A minibinder against a pyridoxamine 5'-phosphate oxidase N-terminal domain-containing protein

A lysine on a loop was the one charged residue in an otherwise nonpolar and neutral polar site. It belonged to our target, a pyridoxamine 5'-phosphate oxidase N-terminal domain-containing protein.

The target sequence was: MNEVVKFLQENPVQYLATVGCDGKAKCHPFMFAGELGGKLWFCTNNQKDVYKDMQSNPNIEVSVSSPAYAWIRLSGEAVFENNMDAKKMCIQNPIVKGQYGDATNPIFEVFYLKNAHAVIADFSGNPPKEYNL

The starting minibinder, 84 residues long, was: MTRAQADGILSFLFSARNARKAALLFFLVDFFMIDEDGRGPDGLVTLDQLRSIVDESFAAFDAGASDEEYEELADELRRRHVSH

Predicted starting complex, target first:
């Protein structure tokens, strides 16, 4: 958990893959929001296609690389939840706060990954590190 | 490496030299839901504003701006783009 959270926090401009409502692969720029209650949380706008995709099929994967030439693949099932603590955590990010104002904005949604699996790999000569979360 | 491999790598890096800036702009365009007319849903954020802020910020970063120099630019960008 700690190493996954650190990697995502240090590399905030990520890409999130969805299965579109048309059954086709979609790829979206995205940003990790934070860890709370042992879960990895993200936020989005319920008017966006990425939200609609996750309502239709919750399976997603996130990928990002680091300047140190490491990379992560993080997969899981998006679970949307009206969790005020998670919303308040997400809104602490200035760009999120600037867009939504506060955690009660009706278009502001948060989700965590259920059955999350992460692989962190690099060129150290060590095998990739796997995490079931 | 071979000459052909080196030529390929150098050509690729040159063609992709703005890739980081482009990726950050794409994130902002998506985050603010900018439409094909260059406007967000409420008209408060526009593509022209995002491009200006990103382009000028990266020009400052590339020039080695100090924290103080960037804050001066940030103040100017706020004055230019923030509405009352």

Nothing here was measured: the complexes were predicted, and every effect on binding was computed from them.

At the outset, the binder leaned on its second helix. Its Leu24, Phe26 and Phe27 covered target Val13, Tyr15 and the strand from Pro29 to Met31. Binder Phe31 and Phe32 met the helical patch around target Ile95 and Gln99, while binder Asp30 paired with that lysine, Lys48. Each step began from the best design so far.

The first step, F26Y with F32V, was computed to be highly unfavorable. The binder's Phe26 had rested against target Tyr15 and Pro29, and its Phe32 against Ile95 and Gln99, but the variant could not be placed reliably. Either the added hydroxyl or the smaller valine could have disturbed the fit.

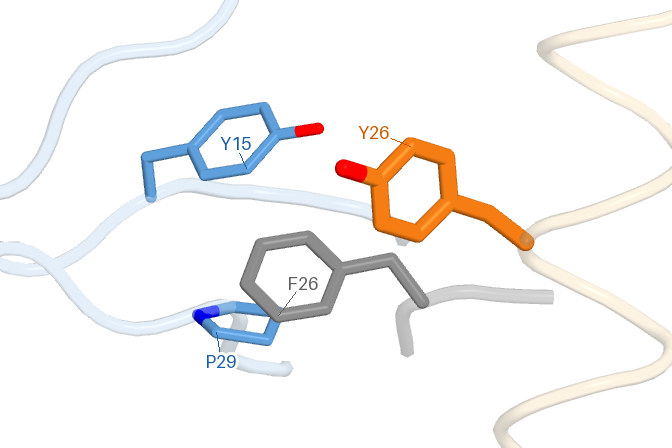
F26Y overlaid on the earlier pose, with the old side chain gray, the new one orange, and target Tyr15 and Pro29 blue. Throughout, dashed lines are the polar contacts of just the one model drawn; only those that persist from model to model count as bonds in the text.

With M33D and E76D, the modelled interface improved greatly. Met33, on a binder loop, had lain against target Asn45, Gln47 and Lys48, whereas aspartate formed a salt bridge to Lys48. The binder's Gln5, Ser11 and Phe12 also gained contacts with target Gln99, Pro94 and Val13, respectively. Position 76, in the fourth helix, had no lasting contact either way, so the charge pair was a plausible cause, though not tested alone. Both substitutions were carried forward.

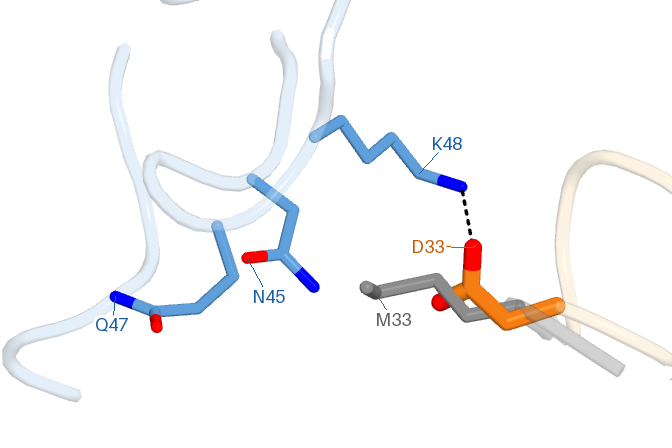
M33D beside target Asn45, Gln47 and Lys48.

G8Y with D33Q was predicted to weaken binding sharply, and no dependable pose emerged. Glutamine removed the charge that had paired with target Lys48. Tyrosine might also have crowded target Pro94 and Ile95, which Gly8 in the binder's first helix had only grazed.

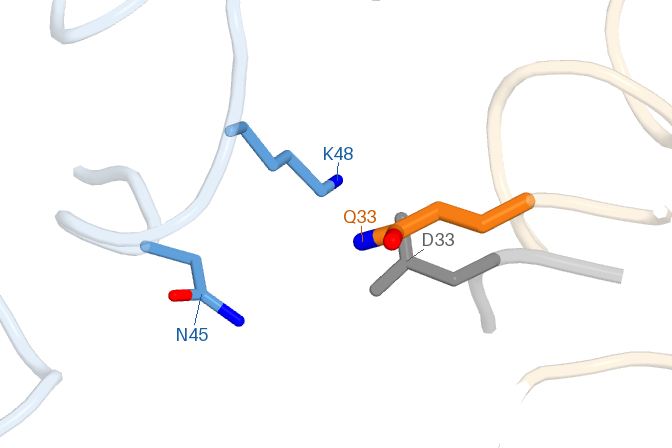
D33Q with target Asn45 and Lys48.

At the same positions, G8K and D33K made the modelled interface deteriorate severely. The binding arrangement became uncertain. Lysine at 33 could have repelled target Lys48, although this variant also put a long side chain where glycine had been.

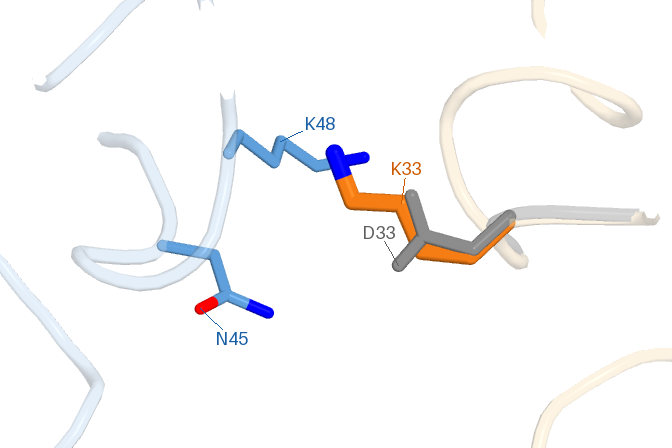
D33K on the earlier pose, near target Asn45 and Lys48.

Next came F12T and N18I, together computed to be very unfavorable. Binder Phe12 had nestled among target Val13, Met31 and Ile95, while the loop residue Asn18 merely brushed target Pro67. Threonine probably could not fill that hydrophobic space, but with two substitutions and no trustworthy pose, the cause stayed open.

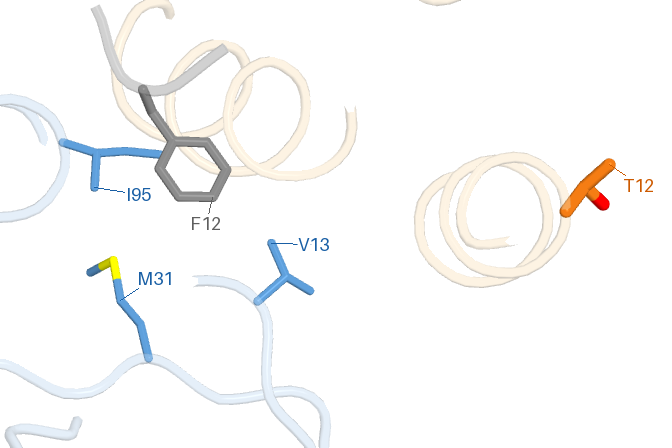
F12T superimposed on the earlier pose among target Val13, Met31 and Ile95.

F31W alone was predicted to weaken binding greatly. The binder's phenylalanine had fitted against target Ile95 and Gln99, and with tryptophan the complex lost any clear orientation. The larger ring system was perhaps too bulky for this spot.

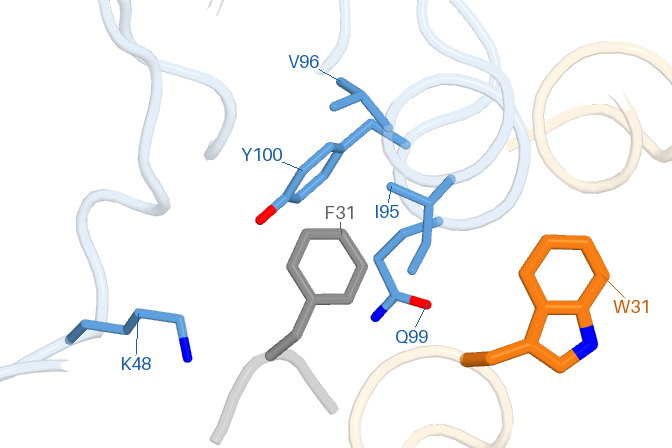
F31W on the earlier pose, with target Lys48, Ile95, Val96, Gln99 and Tyr100.

The modelled interface deteriorated badly with T2H and A4H. Near the binder's N terminus, both original residues had skimmed target Gly98, and Ala4 also Pro94. The variant had no reliable placement, and such faint contacts did not explain so large a loss.

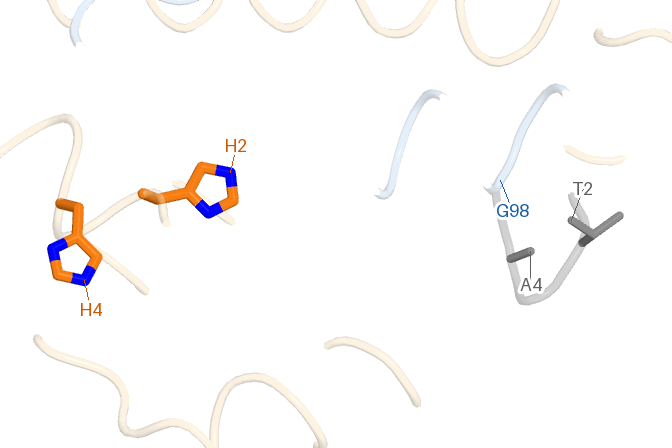
T2H and A4H laid over the earlier pose near target Gly98.

F31N was computed to be strongly unfavorable, leaving the binder's position unresolved. Small, polar asparagine presumably could not replace the ring against target Ile95 and Gln99. Taken with tryptophan, this suggested a need for a nonpolar group of about phenylalanine's size.

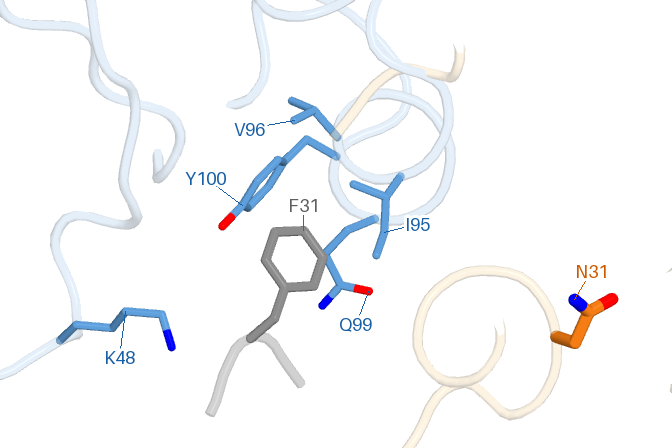
F31N on the earlier pose, surrounded by target Lys48, Ile95, Val96, Gln99 and Tyr100.

Combining D30L with F32S was predicted to weaken binding substantially. Binder Asp30 had touched target Pro29 and shared a backbone hydrogen bond with Lys48, and binder Phe32 had covered Ile95 and Gln99. No convincing pose remained, possibly through loss of the acid near the lysine, of the aromatic cover, or of both.

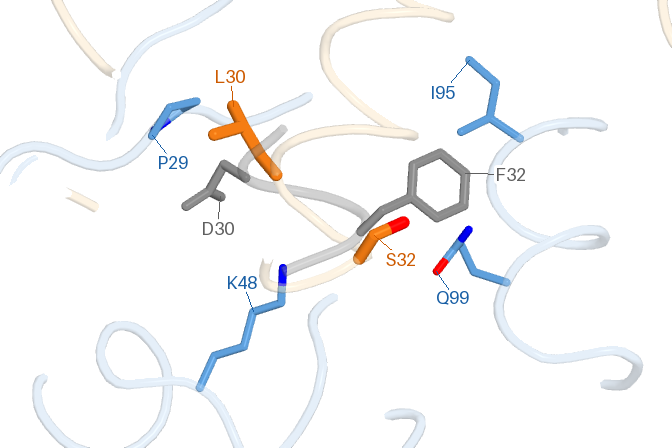
D30L and F32S with target Pro29, Lys48, Ile95 and Gln99.

With Q5E alone, the modelled interface deteriorated steeply. Binder Gln5 had hydrogen-bonded to target Gln99, and the variant could not be positioned with confidence. Glutamate has nearly the same shape, so the added charge or the lost amide donor seemed the likely problem.

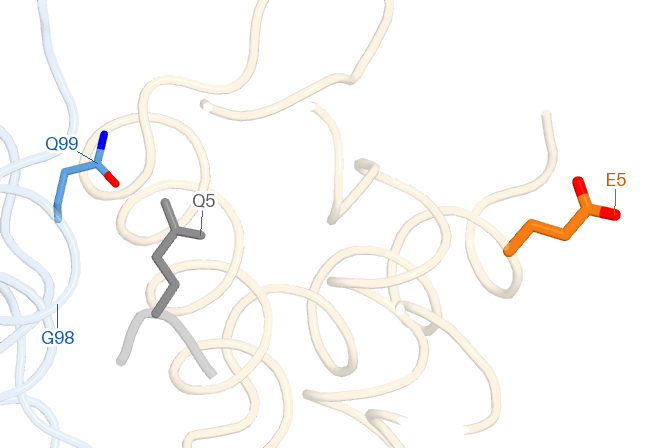
Q5E overlaid on the earlier pose beside target Gly98 and Gln99.

F26D with D33M was predicted to strengthen binding. Binder position 26 exchanged ring packing against target Tyr15 and Pro29 for a hydrogen bond to Tyr15, whose hydroxyl is a natural partner for a carboxylate. Restoring Met33 traded the salt bridge for contact along target Gln47 and Lys48, and binder Phe31 reached target Tyr100. Since the opposite change at 33 had accompanied an earlier gain, Asp26 was the likelier contributor, but neither was isolated. Both were kept.

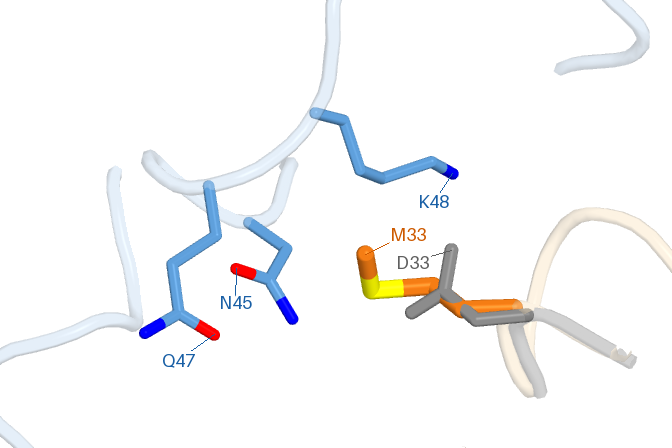
D33M next to target Asn45, Gln47 and Lys48.

M33E was then computed to be unfavorable. The binder's glutamate hydrogen-bonded to target Asn45 and still lay against Lys48, but it lost Gln47 and made no salt bridge. Evidently a negative charge near the lysine was not enough to replace methionine's packing.

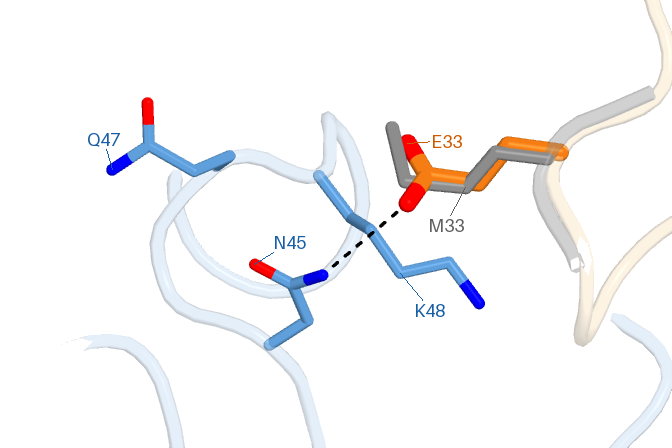
M33E with target Asn45, Gln47 and Lys48.

F32M with Y70F left the modelled interface about as good as before. Methionine lost the ring's contact with target Ile95 and scarcely reached Gln99, while binder position 70 remained out of steady contact. The binder's Gln5 lost its hydrogen bond and its Phe31 left target Tyr100, but new contacts with target Gly98, Pro12 and Pro67 may have compensated. The pair was not retained.

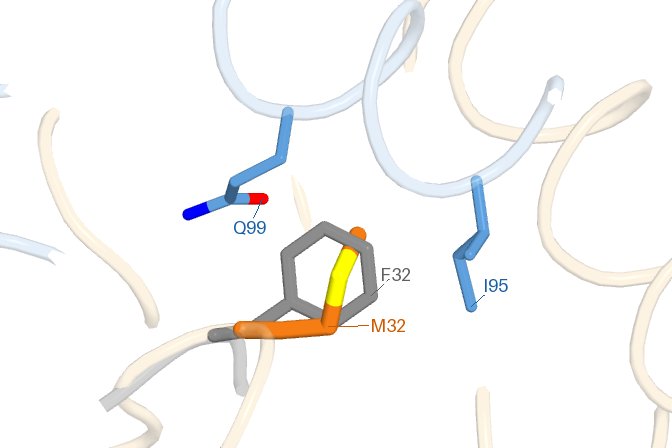
F32M facing target Ile95 and Gln99.

L24A was computed to be favorable, and it joined the best design so far. Leucine in the binder's second helix had pressed against target Val13, which alanine hardly touched. The contacts did not explain the gain, though less bulk may have let the helix settle more comfortably.

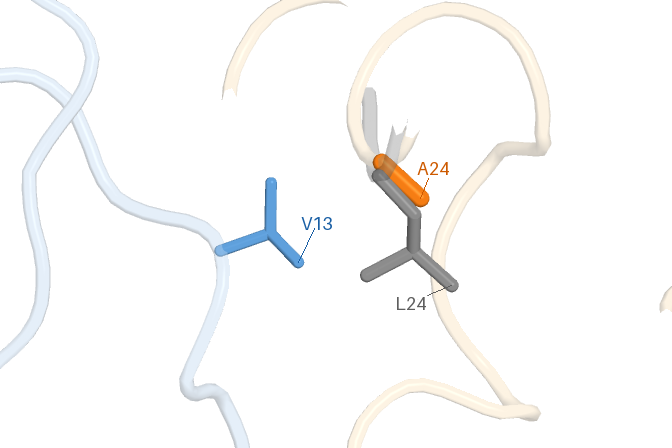
L24A beside target Val13.

A23E was predicted to leave binding essentially unchanged and was set aside. Both side chains only grazed target Val13 and Tyr15, suggesting that this binder position lay at the rim, where a charge could stay in water.

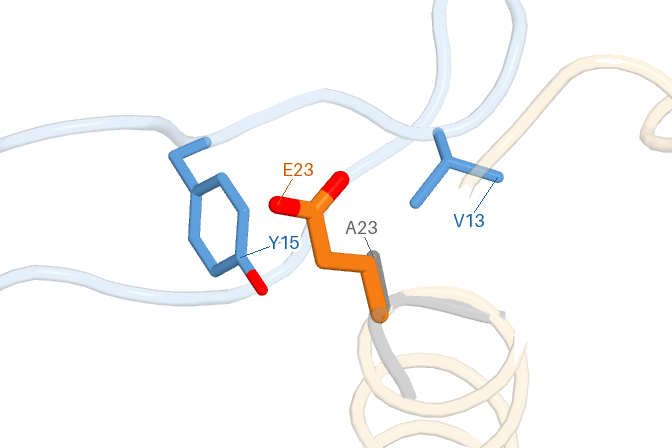
A23E near target Val13 and Tyr15.

L28V was computed to be roughly neutral and was not adopted. On the binder's second helix, leucine and valine each made only glancing contact with target Ile95. Binder Phe31 again lost target Tyr100, apparently at little cost.

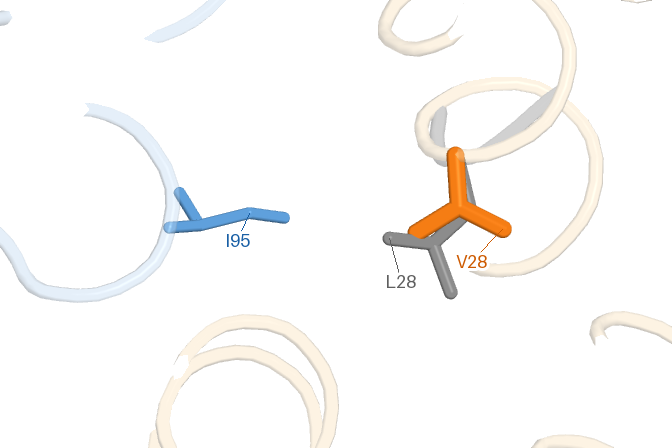
L28V alongside target Ile95.

The best design overall was the one produced by the L24A step. It differed from the start by L24A, F26D and E76D, had a confidently modelled interface, and was predicted to bind far more strongly.

Its sequence was: MTRAQADGILSFLFSARNARKAAALDFLVDFFMIDEDGRGPDGLVTLDQLRSIVDESFAAFDAGASDEEYEELADDLRRRHVSH

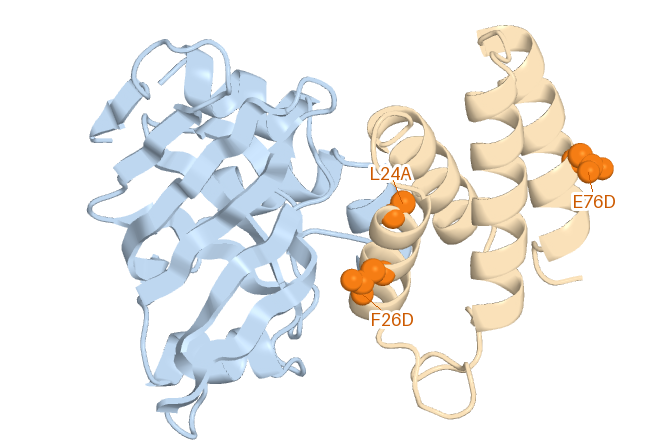
The whole final complex, with the target pale blue, the binder pale orange, and side chains that differ from the start as orange spheres.

So what did this target want? The predictions favored a core of binder phenylalanines: Phe12 against target Val13, Met31 and Ile95, Phe27 on the strand from Pro29 to Met31, and Phe31 and Phe32 against Ile95 and Gln99. The evidence was clearest for Phe31. Phe27 was never varied, and position 32 accepted methionine in one paired step.

Around that core, they favored well-matched polar groups on the binder: an amide at 5 for target Gln99, aspartate at 26 for Tyr15, and aspartate at 30 for Lys48. Binder position 24 did better with alanine than leucine, and both methionine and aspartate at 33 featured in improved designs. The predictions argued against glutamate at 5 or 33 and against tryptophan or asparagine at 31. Less certainly, because those substitutions came in pairs, they also discouraged bulk at 2, 4 and 8, small side chains at 12 and 32, and glutamine or lysine at 33, opposite the target's own lysine.